Our starting design was an 82-residue helical minibinder, set against the transcriptional regulator MraZ from Rhodospirillaceae. Every structure and outcome that follows is a model's prediction, plausible but never checked by experiment.

The target: MALFLSTFVNKVDKKGRVSVPAPFRTALAEQPYAGILAYRSLHGPWIEAAGIDRLQKFSDELEQLDPDRPEEAERYTLLSTLLGETYQLAWDEGGRVLLPQPLLDYAGIGEEAAFVGQGKHFLIRDPSQQRAIVEATIASRLEAKKSKDSPPKAPSPGRD

The starting binder: MSEDEEFFKLNSEIAKYLDKIREAIRKGDKEGVKKYAAKAREVADKLSKLLSKSDSPDADFWEFLLRIGRFNVKFYEEKAKQ

Modelled complex:
Amino acid sequence: MALFLSTFVNKVDKKGRVSVPAPFRTALAEQPYAGILAYRSLHGPWIEAAGIDRLQKFSDELEQLDPDRPEEAERYTLLSTLLGETYQLAWDEGGRVLLPQPLLDYAGIGEEAAFVGQGKHFLIRDPSQQRAIVEATIASRLEAKKSKDSPPKAPSPGRD
Amino acid sequence: MSEDEEFFKLNSEIAKYLDKIREAIRKGDKEGVKKYAAKAREVADKLSKLLSKSDSPDADFWEFLLRIGRFNVKFYEEKAKQ
């Protein structure tokens, strides 16, 4: 299973070419396809990307869902759209992929792209958007701590 | 050319036809969608035939990418009907 950690910022040339970070290419070394599987995020205006193994899991899950069952219909539509709009983006000898203009436009990516590790997948975002999301997350965490500030207690595990 | 290099080349051709399908959808060109879907399927059929005869240890990975490519073509054809 591929594992993607850390954040890397790389330049995007005028054609839309950008280096996939070497640690992310290493994480994909077990697949024979020298490239990434990318799609528009349904959680915000950025690109999500992964390897074959993660998309195989989505495909297997989709096969088990019944779109006529109300409790499964939303998840079915999510996975069907994700798989249906997947781009296969091969990297060149220098490890660069060509991000198609529709993906660049969706993510608001200009001259730089942030590759943000998320464990089993990664995101490709505009770097200023990435900074703003991180800053907003920190501010929200600090504000929540103030509203809970009576006796000091350990924060709940797994909270952002 | 090795088998895996040919698989990569044919898979890349399918991806290029998918780009043309996406552009045809943006233009409202329903005949273009039909034309490029047919061309993508011709390449997909060729790749499928080669994979069925292959002893490559990576054949299952290429078969999955082929299946995704076919799923993409079908997805966009349905989208174009709307």

Most of the interface came from the binder's third helix. At one end, D58, F61 and W62 gathered around the target's P32. In the middle, F64 lay along a target helix, L65 nestled among the target's Y33, L37, I52 and Q88, and I68 rested on its T86. Farther on, F71, N72 and F75 covered the surface around target G84, and K79 formed a salt bridge with target E85. From the binder's first helix, F8 met the target's Y33 and A90, N11 hydrogen-bonded to its Q88, and R22 leaned on its Y87.

The first step was D58->G + N72->S, and the predicted verdict was stabilizing for binding. Glycine gave up the aspartate's contact with target P32, while the nearby binder residue F61 gained one with Q31. The asparagine had hydrogen-bonded to the backbone of target L83 and G84, and the shorter serine kept the bond to G84. A small side chain may let the helix settle more comfortably there, but neither edit was tried alone, so neither can take the credit. Both were carried forward in what became the current lead.

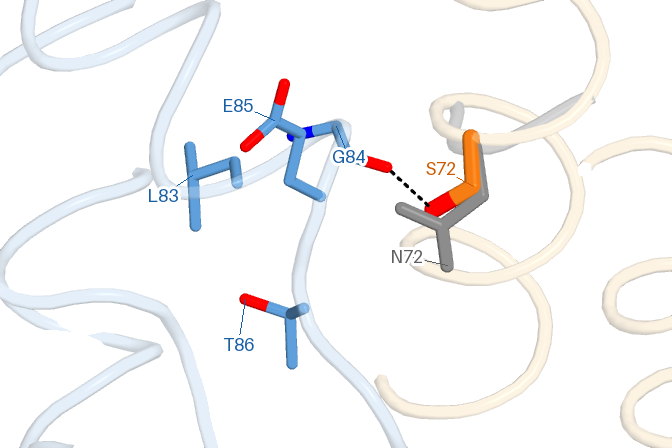
N72->S beside target L83, G84, E85 and T86, with the old side chain in gray, the new one in orange and the target's residues in blue. Dashes in these pictures mark polar contacts in a single prediction; a bond that most other predictions lack is treated as absent in the text.

With N11->T + F75->I on the binder, predicted affinity fell far below that of the current lead. N11 had supplied the hydrogen bond to target Q88, and F75 had spread over target T81, G84 and E85. After the edits, the binder could not be placed reliably. Both replacements branch close to the backbone and have less reach, so either might have been responsible.

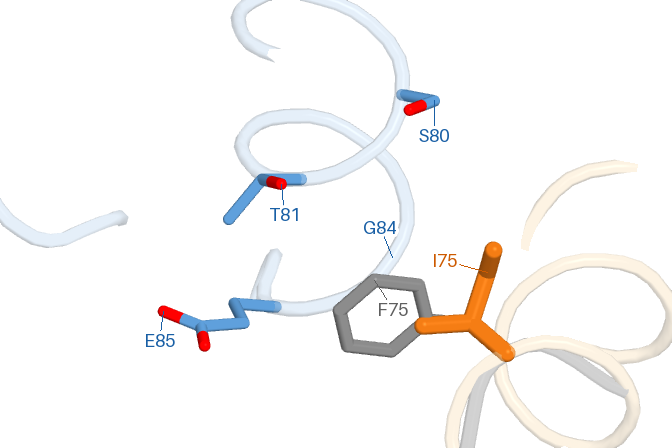
F75->I laid onto the earlier design's pose, with target S80, T81, G84 and E85.

F61->Y + F75->L yielded a binder expected to grip about as firmly as the current lead. The tyrosine kept the old ring's contacts with target Q31, P32 and I52 and added a hydrogen bond to D53. The leucine held on to G84 but let go of T81 and E85. Elsewhere, binder I68 picked up target L83, and binder F71 lost target L62. Gains and losses may have cancelled, and the edits were not kept.

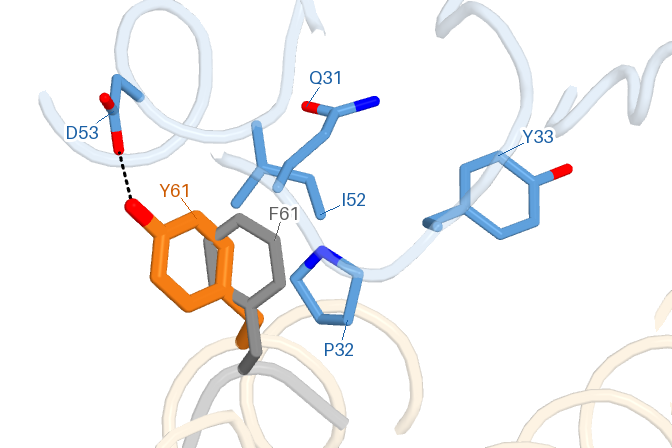
F61->Y among target Q31, P32, Y33, I52 and D53.

The short version for L65->W: likely much worse binding. The leucine had fitted among target Y33, L37, I52 and Q88, with a backbone hydrogen bond to Q88 as well. With tryptophan, no convincing arrangement of the complex emerged. The site is largely hydrophobic, but presumably had no room for a rigid double ring.

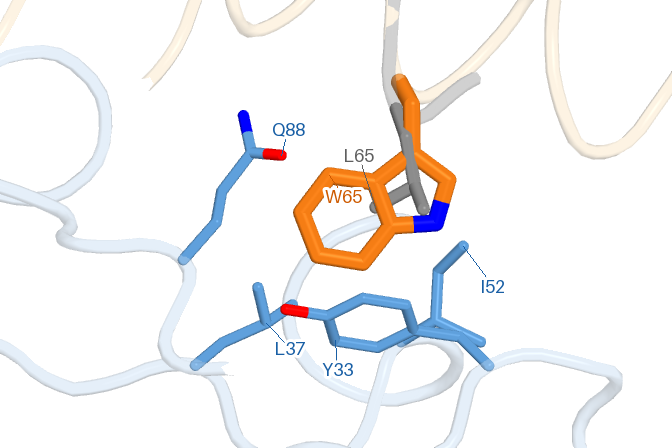
L65->W with target Y33, L37, I52 and Q88.

Next came F8->W + F75->H, modelled as strongly destabilizing for binding. The tryptophan kept target Y33 and A90 and added A34, while the histidine kept T81, G84 and E85 and hydrogen-bonded to E85. Those local contacts do not explain the result. Away from the edits, binder R22 lost a hydrogen bond that it made in the current lead to the backbone of target T86, perhaps a sign that the first helix had been nudged.

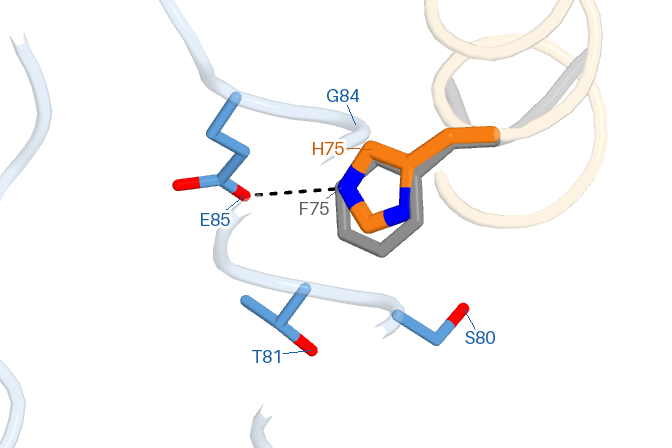
F75->H against target S80, T81, G84 and E85.

For the variant L65->E, computed affinity dropped steeply relative to the current lead. The binder adopted a different pose, in which the glutamate had none of the leucine's partners and only grazed target L78. Burying a charge among hydrophobic side chains is costly, which may be why the original pose was lost.

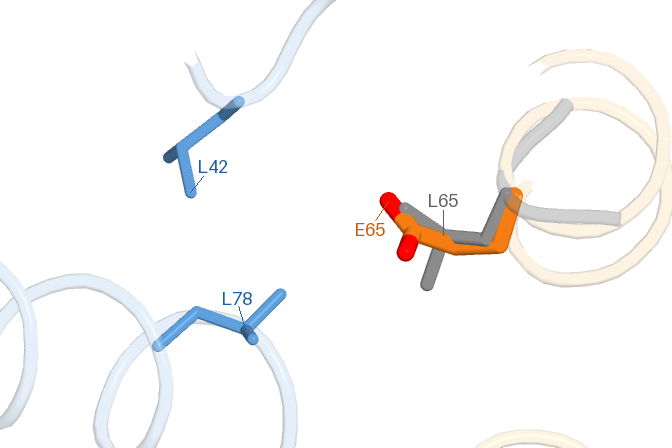
L65->E with the old binder laid onto the new pose, near target L42 and L78.

N11->Y gave a binder predicted to hold the target far less firmly. Where the asparagine had hydrogen-bonded to target Q88, there was now no dependable pose to inspect. This edit came alone, so position 11 was sensitive in its own right. A large ring was probably a poor substitute for a compact amide.

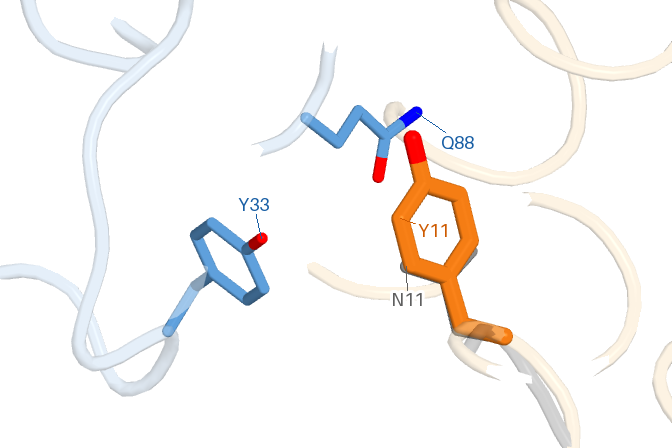
N11->Y laid onto the earlier design's pose, beside target Y33 and Q88.

For N11->H, in brief, binding was likely much weaker. Again the model could not settle on a placement. Histidine can both donate and accept hydrogen bonds, so polarity alone seemed insufficient, and pairing with target Q88 may depend on asparagine's particular size and geometry.

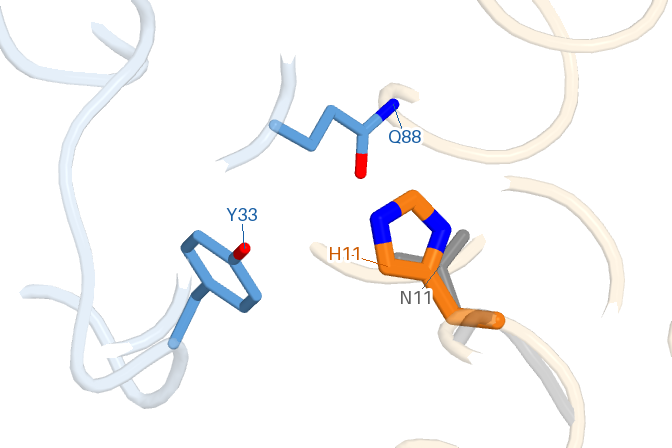
N11->H superimposed on the earlier design's pose, with target Y33 and Q88.

The following step was R22->M + F64->I, and the computed verdict was heavily destabilizing. The arginine had lain against target Y87 while bonding to the T86 backbone, and the phenylalanine had covered target I52, L55, Q56 and S59. The variant's position on the target was left uncertain. Methionine lacks arginine's hydrogen-bond donors, and isoleucine spans less surface than a phenyl ring, so either loss could have mattered.

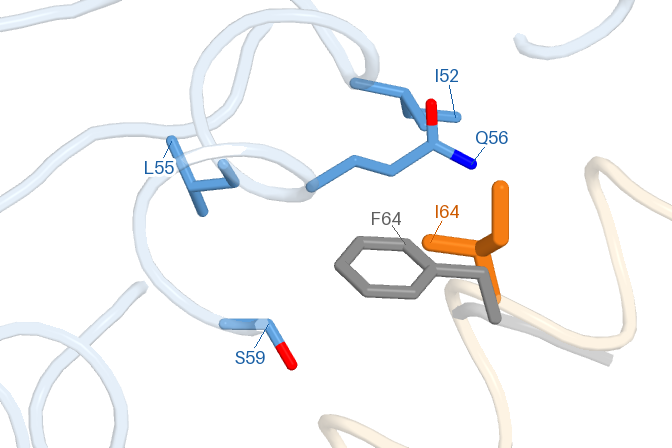
F64->I laid onto the earlier design's pose, along target I52, L55, Q56 and S59.

With I68->L on the binder, predicted affinity rose above that of the current lead. In that design, the isoleucine only brushed target L83 and Q88, whereas leucine made solid contact with L83 and T86. These side chains are the same size and similarly hydrophobic, but leucine branches one carbon farther from the backbone, which apparently put its bulk where the target could meet it. The edit joined D58->G + N72->S in the new current lead.

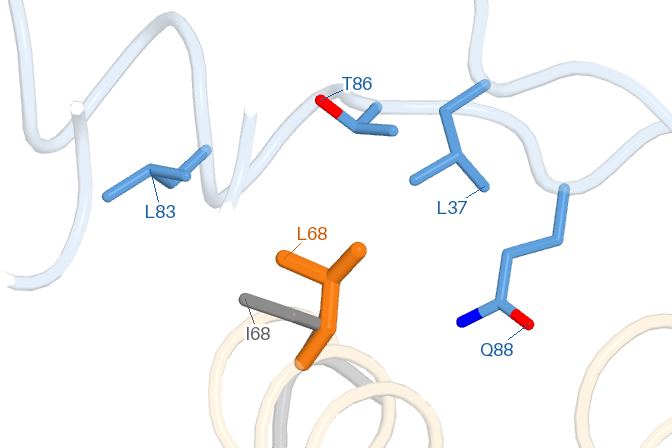
I68->L among target L37, L83, T86 and Q88.

F75->Y produced a binder whose modelled grip roughly matched the current lead's. The ring still covered target T81, G84 and E85, and its hydroxyl added a hydrogen bond to E85, while binder S72 stopped pressing against G84. A new hydrogen bond has to compete with water and often buys little, which may have been the case here. The phenylalanine stayed.

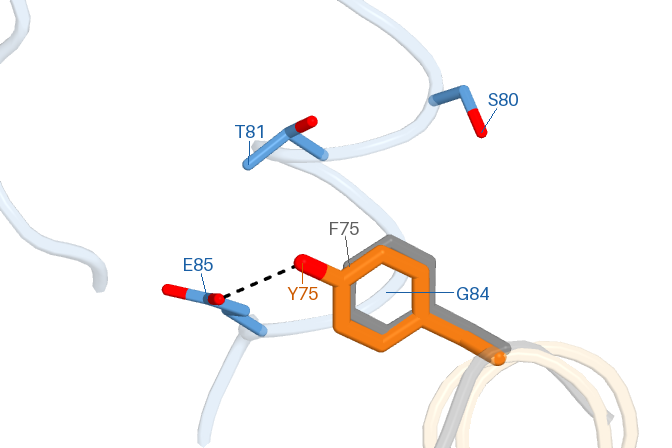
F75->Y beside target S80, T81, G84 and E85.

The upshot of R22->L: likely far poorer binding. The arginine had both bonded to the backbone of target T86 and rested on Y87, and with leucine no trustworthy complex was found. As with methionine earlier, a hydrophobic side chain could not offer that hydrogen bond. This time there was no accompanying edit, which suggested that arginine's reach and charged tip mattered in themselves.

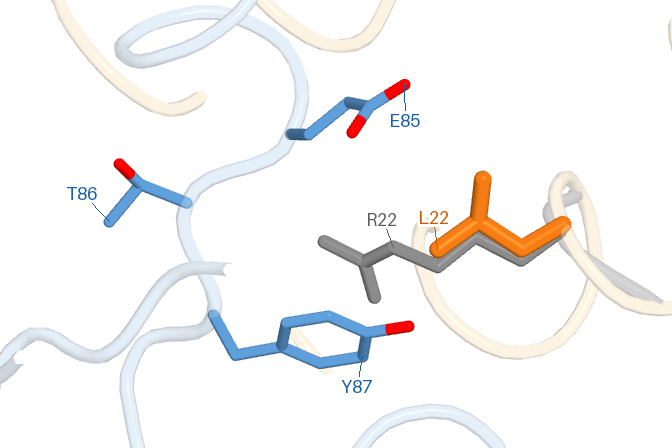
R22->L laid onto the earlier design's pose, near target E85, T86 and Y87.

Then came N11->Y + R26->N, predicted to destabilize binding severely. Unlike N11->Y alone, this variant had a pose we could read. The tyrosine lay against target Y33 and Q88 without the asparagine's hydrogen bond. Binder L65 lost both its packing and its backbone hydrogen bond with Q88, and binder F61 lost Q31. Position 26 had no lasting contact before or after, so the likelier explanation was that the ring intruded around Q88 and disturbed its neighbours.

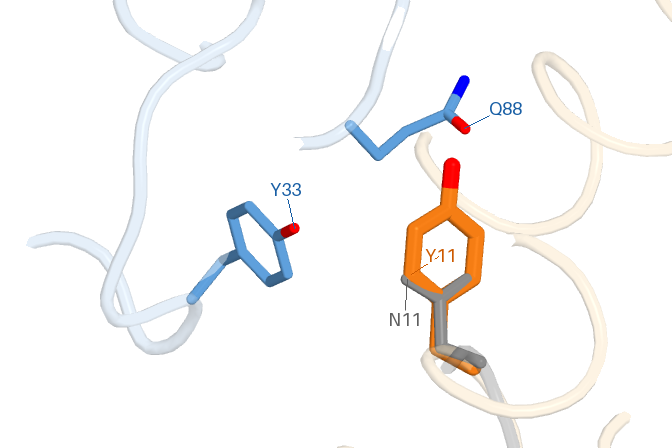
N11->Y with target Y33 and Q88.

For the variant D4->S, expected affinity was about level with the current lead. The aspartate, on the first helix, had only skimmed target P32, and the serine made no consistent contact. There seemed to be little at stake at this edge of the interface, and the edit was left behind.

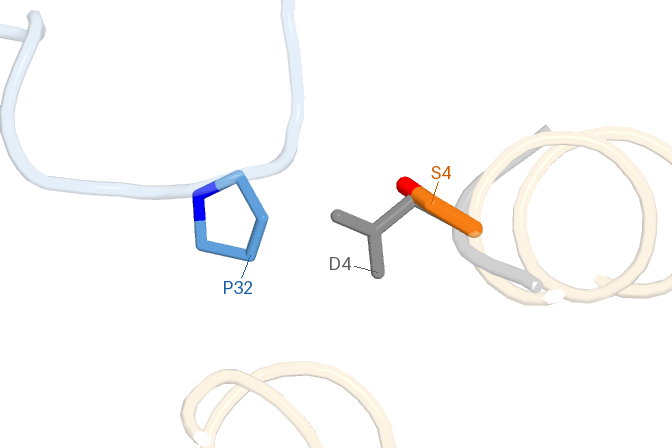
D4->S near target P32.

F71->Y + F75->V yielded a binder predicted to grip less firmly than the current lead. The tyrosine kept target S80, L83 and G84 and hydrogen-bonded to S80, but lost L62. The valine reached only G84, leaving T81 and E85. Binder R22 also lost its bond to the target's T86 backbone, and binder S72 its packing against G84. The added polar contact apparently could not make up for the losses, though the two edits cannot be separated.

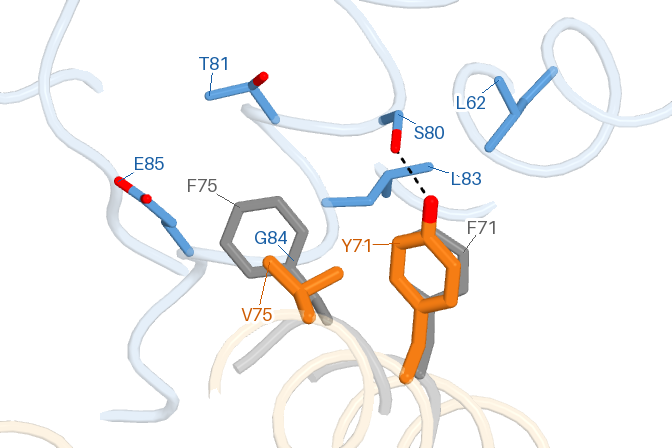
F71->Y + F75->V with target L62, S80, T81, L83, G84 and E85.

The short version for L65->Y: likely a large loss of binding. The leucine's seat among target Y33, L37, I52 and Q88 gave way to a complex with no well-defined arrangement. Taken with tryptophan and glutamate, tyrosine suggested a site that suits a moderately sized aliphatic side chain and tolerates neither extra bulk nor a negative charge.

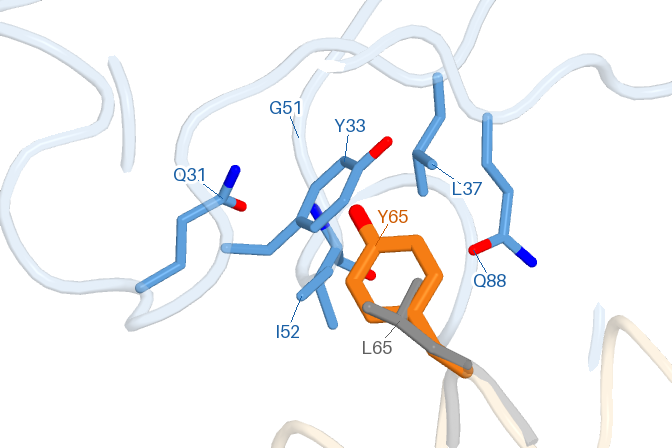
L65->Y laid onto the earlier design's pose, among target Q31, Y33, L37, G51, I52 and Q88.

The best design overall therefore carried D58->G + N72->S + I68->L. It was predicted to bind far better than the starting design, and its interface was modelled with confidence.

Its sequence: MSEDEEFFKLNSEIAKYLDKIREAIRKGDKEGVKKYAAKAREVADKLSKLLSKSDSPGADFWEFLLRLGRFSVKFYEEKAKQ

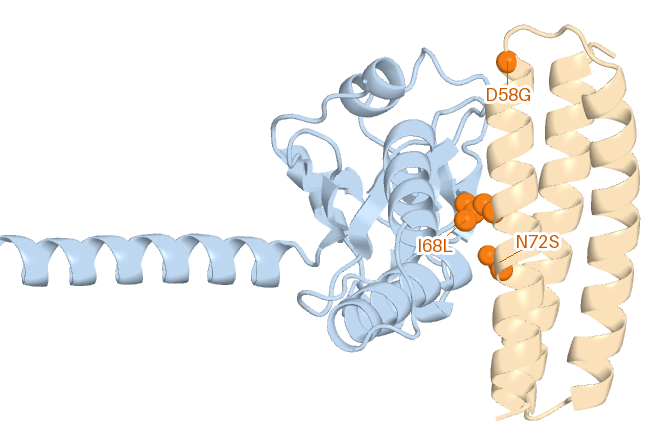
The whole final complex, with the target in pale blue, the binder in pale orange and the side chains that differ from the start as orange spheres.

So what did this target want from a binder? The predictions favored a hydrophobic face on the third helix, fitted closely by shape: leucine at 65 for the site lined by target Y33, L37, I52 and Q88, and leucine at 68 to reach target L83 and T86. Around them lay the binder's aromatic F61, W62, F64, F71 and F75, although only 75 was varied alone, and there tyrosine served about as well. Glycine at 58 and serine at 72 were favored as a pair, with the serine bonding to the backbone of target G84.

On the first helix, alongside F8, the predictions favored specific polar anchors: a compact asparagine at 11 for target Q88, and a long arginine at 22 for target T86 and Y87. They argued against large rings or a negative charge at 65, rings at 11, and hydrophobic replacements at 22. Nor did they reward hydrogen bonds for their own sake, since no variant that added one from position 61, 71 or 75 improved predicted binding.